Side-chain changes in a nanobody modelled against a RelE/ParE family toxin

A surface that mixes hydrophobic side chains with arginines asks a binder to cover nonpolar patches without stranding charged groups away from water. The site studied here, on a type II toxin-antitoxin system RelE/ParE family toxin from the Parcubacteria group, posed that problem across several strands, neighbouring loops and part of a helix. No experimental measurements were involved, so all structures and binding effects are computational predictions.

Target sequence: MIHYSIHFTKRSEDDAVRLDSSILKRISVAIETKLSVDPVRFGKPLGYSLRYVRTLRIGDWRVLYQISRTTVIILTIRHRREGYGDLS

Starting nanobody (VHH, 118 residues): QVQLQESGGGLVQAGGSLRLSCAASGSTSDILGMGWYRQAPGKEREFVAAIYFNGITNYADSVKGRFTISRDNAKNTVYLQMNSLKPEDTAVYYCAVAFVRDPDTLYWGQGTQVTVSS

A model of the two together, with the target as the first chain:
């Protein structure tokens, strides 16, 4: 079983700082239990976007990420509604 | 609205080099990444290379080691240095951009022709 190391971009660190602690805990647990174990199985390619960007949904949130060898790179953490227009 | 302007295409002999440029203007805030796709006659558009806001790059296997994508200080212009060109690289090359706030949508340039003669 391959274990993937997790790397947060500066953007995703900044995103995380703005999250309420209970939401951050839920997302952190999902990253640890899903993406560090099998990032291909638990997330999916981001449709109709640049190649090699993937998404994991946690409730109303999405984690955008990339897989590079045995590293998962967390690009950004977004509320699902933020992707549909004006910035909230 | 974002506008993408490609340049640098042309005719080159096999083994030669070309450098493509793509400048983004207009609504360019919060770019997720920029990249290049290509389409040969009668074939599907295929991924070539991308550079993301964090500086990470990815390449199609067919171009790895021969092509290099880079970004200048402005962040709104990307380049594709194409070395050791082969006739199989002949295609229209399209620049593409995605935005963090609308990551499910690609925006495309008009394309630039690259022709590699044997």
């Amino acid at each position: 079983m391959i274990h993937y190391s997790i790397h947060f971009t500066k953007r995703s660190e900044d995103d995380a700082v703005r999250l309420d602690s209970s939401i951050l805990k839920r997302i952190s647990v999902a990253i640890e239990t899903k993406l560090s174990v099998d990032p291909v199985r638990f997330g999916k390619p981001l449709g109709y976007s640049l190649r090699y960007v993937r998404t994991l949904r946690i409730g109303d949130w999405r984690v955008l990420y990339q897989i590079s060898r045995t590293t998962v790179i967390i690009l950004t953490i977004r509320h699902r509604r933020e992707g549909y227009g004006d910035l909230s | 609205q974002v506008q993408l302007q490609e340049s640098g295409g042309g005719l080159v002999q096999a083994g030669g080099s070309l450098r493509l440029s793509c400048a983004a203007s207009g609504s360019t805030s919060d770019i997720l990444g920029m990249g290049w796709y290509r389409q040969a006659p009668g074939k599907e558009r295929e991924f070539v290379a991308a550079i993301y806001f964090n500086g990470i790059t990815n390449y199609a296997d067919s171009v790895k080691g021969r092509f290099t994508i880079s970004r200048d200080n402005a962040k709104n212009t990307v380049y594709l240095q194409m070395n050791s060109l082969k006739p199989e690289d002949t295609a229209v090359y399209y620049c593409a951009v995605a935005f963090v706030r609308d990551p499910d949508t690609l925006y495309w340039g008009q394309g630039t022709q690259v022709t590699v003669s044997s």

Residues were numbered sequentially along each chain, without an antibody numbering scheme. In the starting model, the binder's CDR2 lay against target Leu50, Val53, Gln66, Ile73 and Leu75, while CDR3 reached from target Leu46 and Ser49 to Thr76 and Arg78. Binder Asp30 and Asp104 formed salt bridges with target Arg11 and Arg62, respectively, and the framework met target Arg51 and Tyr52. Each mutant changed the binder and was compared with the baseline, the best design up to that point.

N58L, in CDR2, lowered predicted affinity. Leucine lay against target Tyr52 as asparagine had, so the extra hydrophobicity brought no new partner, and binder Pro103 lost its contact with target Leu46. The starting design remained the baseline.

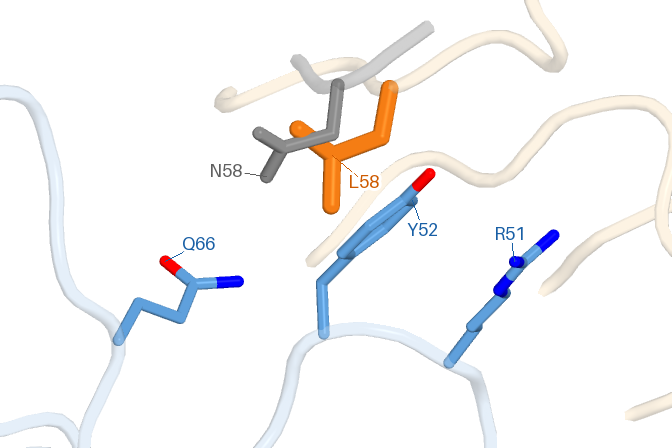
N58L near target Arg51, Tyr52 and Gln66, with the old side chain in gray, the new one in orange and target residues in blue. These views use one predicted model apiece and draw its polar contacts as dashes; some don't hold up in repeat predictions, and the text doesn't count them.

Y59F/V100I outperformed the baseline in silico. Position 59 in CDR2 only grazed target Tyr52, with or without its hydroxyl. In CDR3, Ile100 kept valine's packing against target Arg11, Thr76 and Arg78, though not its backbone hydrogen bond to Arg78, and binder Leu32 gained contact with target Val53. Fuller nonpolar packing may explain the gain, but neither change was tested alone. Both were carried forward.

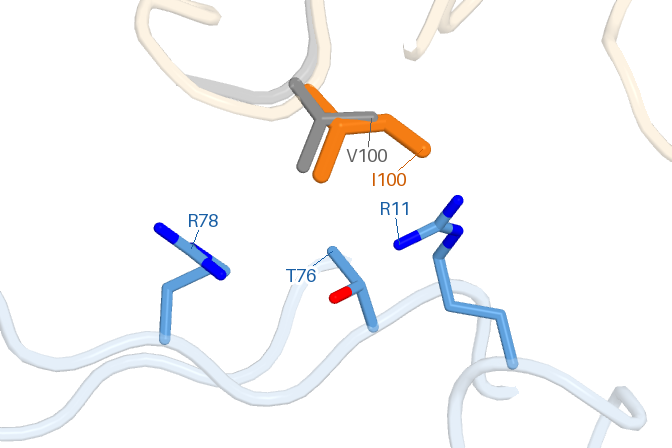
V100I with target Arg11, Thr76 and Arg78.

T28I/N58D left predicted affinity about the same. Position 28 in CDR1 had no stable target contact in either form. Asp58 added a salt bridge to target Arg51, and some packing was gained nearby. However, binder Tyr37 and Leu106 lost hydrogen bonds to the target backbone, and binder Phe47 came away from target Tyr52. These gains and losses may have cancelled, and neither change was kept.

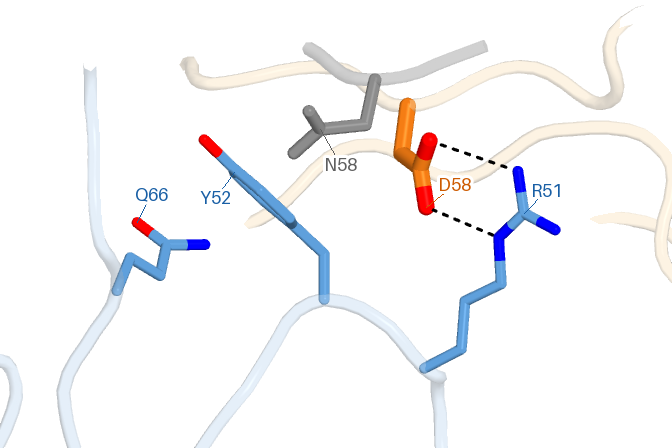
N58D beside target Arg51, Tyr52 and Gln66.

F53N was expected to hurt binding greatly. The CDR2 phenylalanine had rested on target Arg11 and Leu75, and with asparagine no reliable complex could be modelled. A small amide probably could not replace a ring suited to covering both a leucine and the flat face of an arginine. Phe53 was retained.

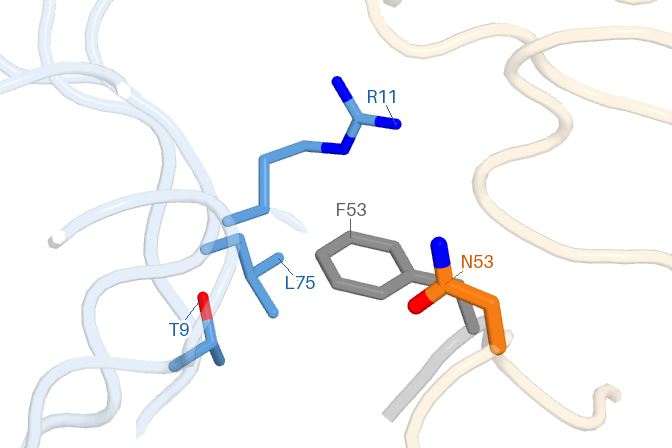
F53N laid onto the earlier design's pose, with target Thr9, Arg11 and Leu75.

With N54R, predicted affinity fell sharply. The original CDR2 asparagine had hydrogen-bonded to target Gln66, whereas the arginine mutant had no dependable binding mode. A long, charged side chain may have been difficult to accommodate near target Ile73 and Leu75. The change was discarded.

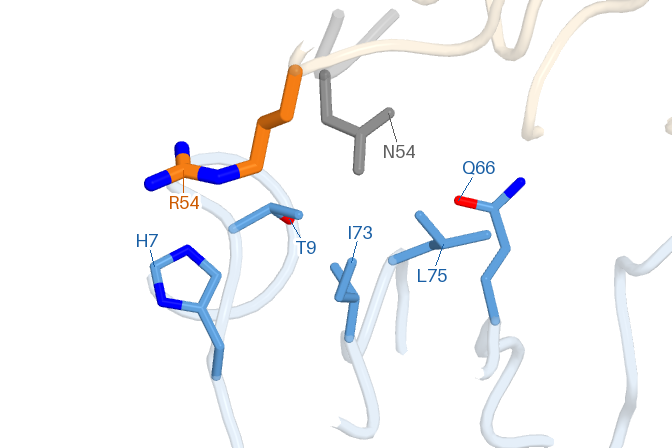
N54R with target His7, Thr9, Gln66, Ile73 and Leu75.

Y52D underperformed by a wide margin in silico. Binder Tyr52, in CDR2, had packed against target Leu50, Val53 and Gln66 while hydrogen-bonding to the backbone of Arg51. The aspartate mutant could not be placed with confidence, plausibly because a short carboxylate lacked the reach for that bond and was costly to bury among nonpolar groups. The baseline stood.

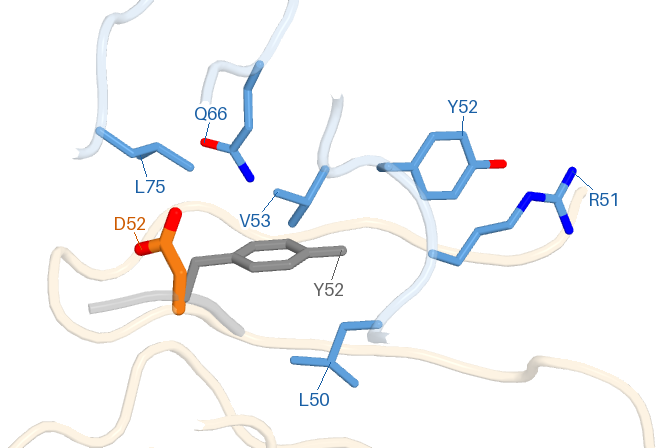
Y52D laid onto the earlier design's pose, with target Leu50, Arg51, Tyr52, Val53, Gln66 and Leu75.

N54H raised predicted affinity. Histidine preserved the hydrogen bond to target Gln66 and added packing against Thr9, Ile73 and Leu75. Its compact ring apparently combined asparagine's polar role with a surface that could cover these neighbours, without the length or permanent charge of arginine. This mutant became the baseline.

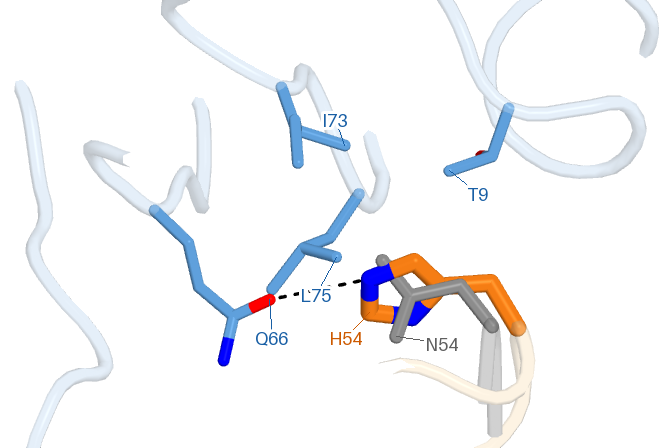
N54H among target Thr9, Gln66, Ile73 and Leu75.

Y52A caused a large drop in predicted affinity. Alanine removed both the ring that covered target Leu50 and Val53 and the hydroxyl available to the Arg51 backbone, and no convincing complex emerged. Since alanine is uncharged, the result suggested that losing tyrosine was damaging in itself. The change was rejected.

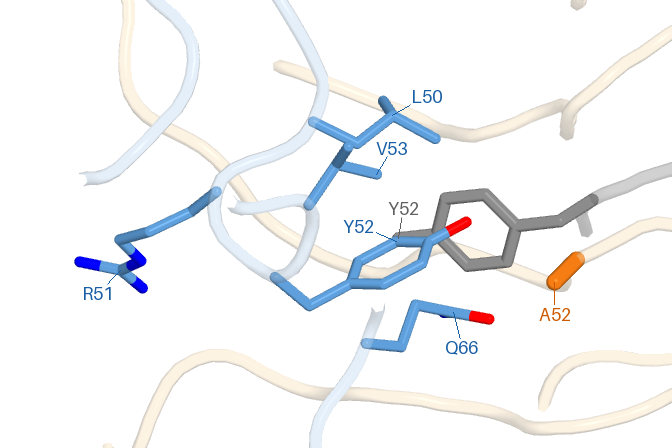
Y52A with target Leu50, Arg51, Tyr52, Val53 and Gln66.

Y52L/F53L was expected to weaken binding severely. Binder Tyr52 had held its usual contacts, and Phe53 by then covered target Thr9 as well as Arg11 and Leu75. With two leucines, the binding mode became uncertain. Hydrophobicity alone seemed insufficient to replace this aromatic pair, although the effects could not be separated. Neither change was kept.

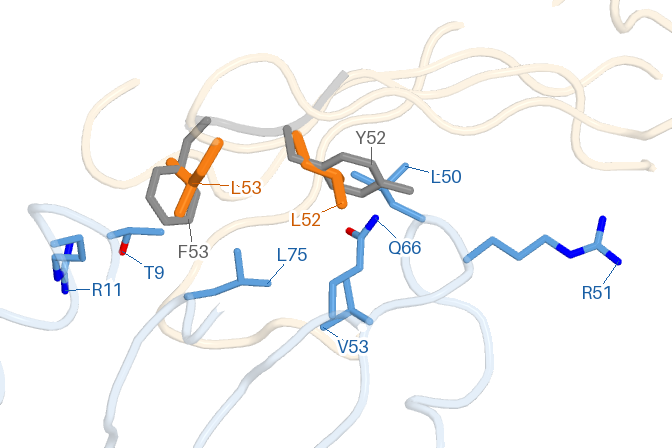
Y52L/F53L with target Thr9, Arg11, Leu50, Arg51, Val53, Gln66 and Leu75.

R101S made no appreciable difference to predicted affinity. Both arginine and serine at this CDR3 position made only marginal contact with target Arg78, consistent with a side chain at the edge of the interface. The baseline was unchanged.

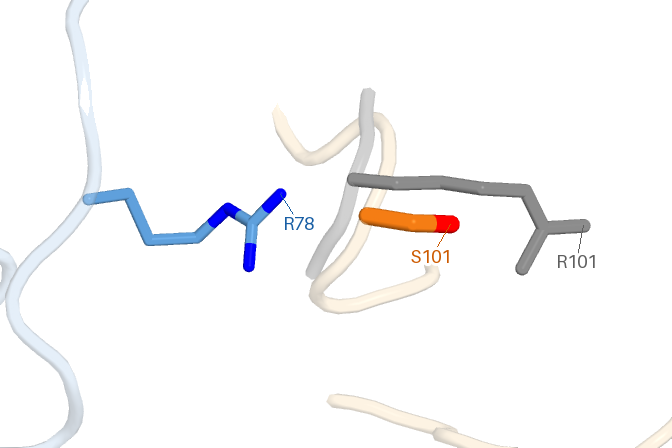
R101S near target Arg78.

P103I underperformed in silico. Like the CDR3 proline it replaced, isoleucine packed against target Leu46 and Leu64 and made a backbone hydrogen bond to Ser49, and it also reached Arg62. The contacts did not explain the decline, though proline's restraint on the loop may have been missed. The change was dropped.

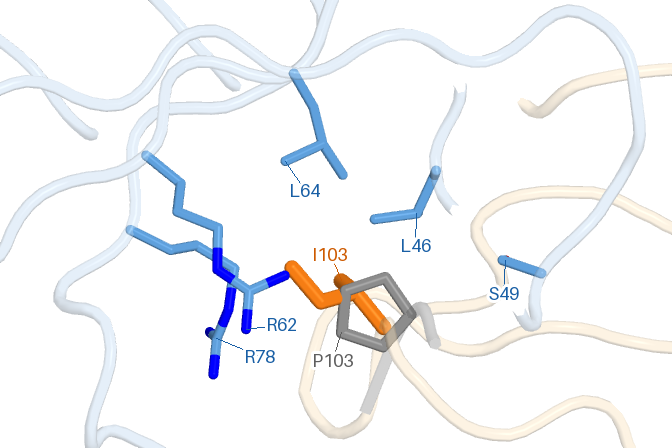
P103I with target Leu46, Ser49, Arg62, Leu64 and Arg78.

Predicted affinity also fell with P103L. Leucine maintained the packing on target Leu46 and Leu64 but lost the backbone hydrogen bond to Ser49. Because isoleucine had kept that bond and still done worse than proline, a broader inference was that neither branched side chain offered enough to repay the loss of rigidity. Pro103 stayed in the baseline.

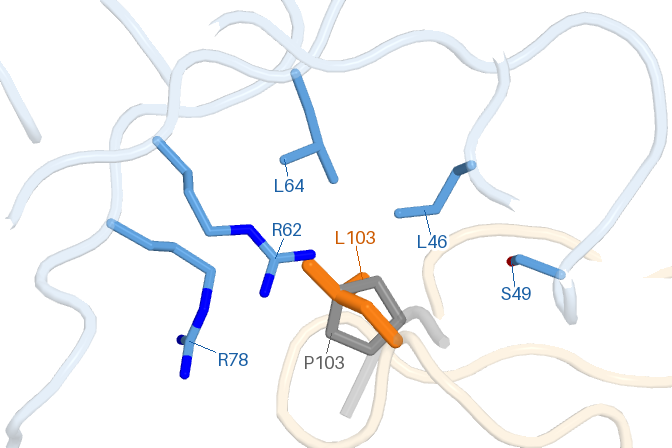
P103L with target Leu46, Ser49, Arg62, Leu64 and Arg78.

Y52F/P103S fell far below the baseline in silico. Phe52 still covered target Leu50 and Val53 but lost the Gln66 contact and the hydrogen bond to the Arg51 backbone. Ser103 kept the backbone bond to target Ser49 and added a hydrogen bond to Arg78, while giving up the packing on Leu46 and Leu64. Either set of losses could have contributed, and both changes were discarded.

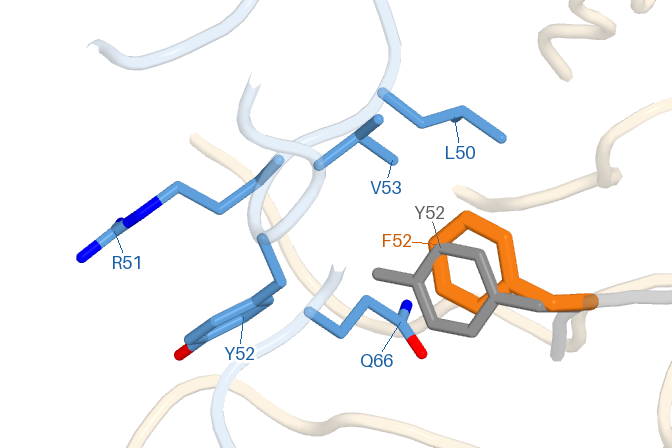
Y52F with target Leu50, Arg51, Tyr52, Val53 and Gln66.

I100Y was expected to hurt binding. Tyrosine kept isoleucine's contacts with target Arg11 and Thr76, reached Leu75 and restored the backbone hydrogen bond to Arg78. Elsewhere, binder Leu32 and Tyr52 both lost target Val53, and binder Phe53 lost target Thr9. The larger ring may have gained local contacts by displacing the neighbouring loops. Ile100 was retained.

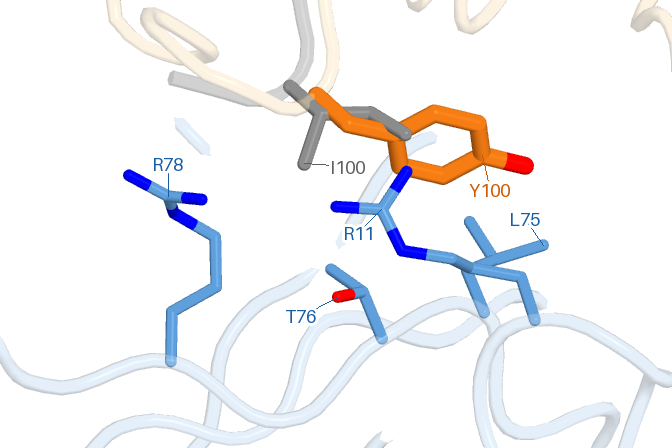
I100Y with target Arg11, Leu75, Thr76 and Arg78.

R101E/P103Y was expected to help binding. Tyr103 preserved proline's contacts with target Leu46, Leu64 and Ser49 and extended over Arg62 and Arg78. Binder Leu32 gained target Leu64, although binder Asp104 lost its salt bridge to target Arg62. Glu101 scarcely touched target Arg78, but its negative charge may have suited the basic surroundings. A broad ring could plausibly cover leucines and arginines together better than the aliphatic replacements had, yet neither change was isolated. Both entered the baseline.

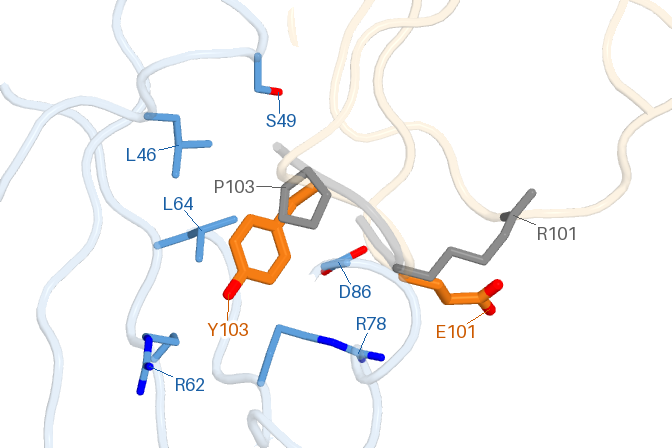
R101E/P103Y with target Leu46, Ser49, Arg62, Leu64, Arg78 and Asp86.

Y52R reduced predicted affinity substantially. The nanobody adopted a different pose, in which Arg52 lay against target Tyr52 and made none of the former contacts with Leu50, Arg51, Val53 or Gln66. A flexible cation was apparently a poor substitute for an aromatic ring on this partly nonpolar patch. The change was not kept.

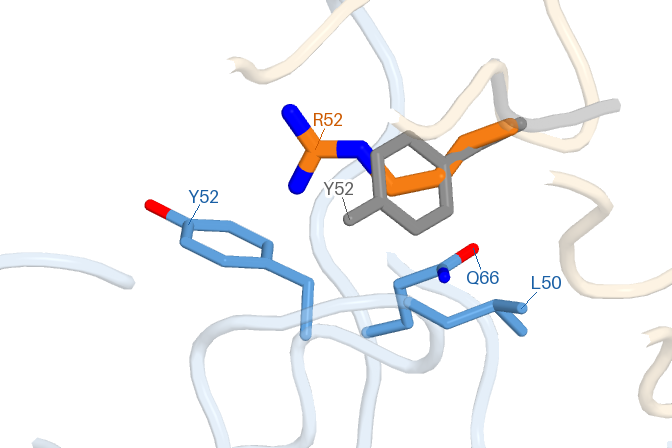
Y52R with the old binder laid onto the new pose, showing target Leu50, Tyr52 and Gln66.

A98Y/L106I, both in CDR3, underperformed badly in silico. Alanine had only brushed target Ser49 and Leu50, whereas Tyr98 packed on both and hydrogen-bonded to their backbone. Ile106 kept target Ser49 but lost leucine's contact with Leu50. Binder Tyr37 shifted its hydrogen bond from the target backbone at Arg51 to Ser49, binder Tyr103 lost its bond to Ser49, and binder Leu32 lost target Leu64. Crowding around this target loop was a plausible cause, though it could not be assigned to one change. The baseline was retained.

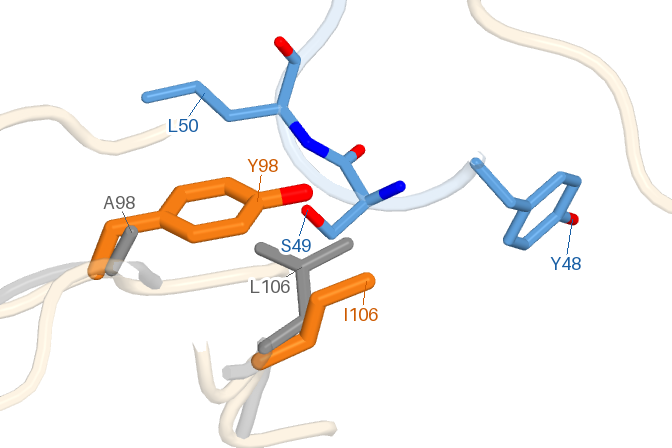
A98Y/L106I with target Tyr48, Ser49 and Leu50.

The best design overall carried N54H/Y59F/V100I/R101E/P103Y. It far outperformed the starting nanobody in silico, and its interface was modelled with confidence.

Final sequence: QVQLQESGGGLVQAGGSLRLSCAASGSTSDILGMGWYRQAPGKEREFVAAIYFHGITNFADSVKGRFTISRDNAKNTVYLQMNSLKPEDTAVYYCAVAFIEDYDTLYWGQGTQVTVSS

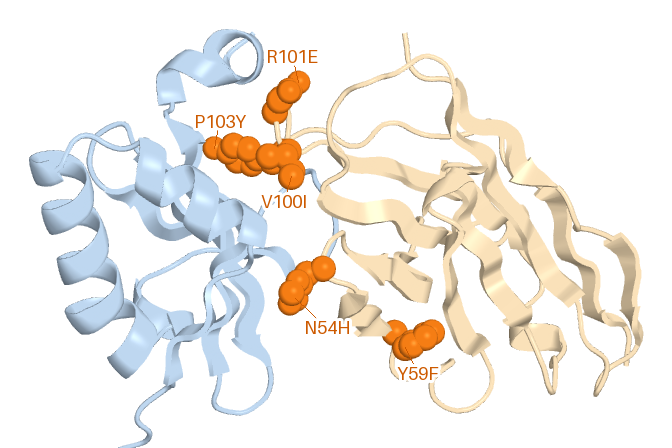
The whole final complex, with the target in pale blue, the binder in pale orange and side chains that differ from the start as orange spheres.

The predictions favored an aromatic core in the binder's CDR2. Tyr52 covered target Leu50 and Val53 while bonding to the Arg51 backbone, and Phe53 covered target Thr9, Arg11 and Leu75; every mutant that replaced either fared far worse. Position 54 favored a compact polar ring, although histidine retained only its packing on target Thr9 in the final model. In CDR3, the preferred combination placed a medium-sized aliphatic residue at 100 against target Arg11, Thr76 and Arg78, and tyrosine at 103, alongside Glu101, across target Leu46, Arg62, Leu64 and Arg78. Support came from the binder's Asp30 salt bridge to target Arg11, Leu32 on target Val53 and Leu64, Tyr37 and Phe47 at target Arg51, and Leu106 on target Ser49 and Leu50.

The predictions disfavored arginine at binder position 54, leucine at 58, tyrosine at 100, branched aliphatic residues at 103, and a bulky residue at 98 paired with isoleucine at 106. More generally, they favored side chains that extended coverage while preserving the existing packing and hydrogen bonds around target Ser49 to Val53.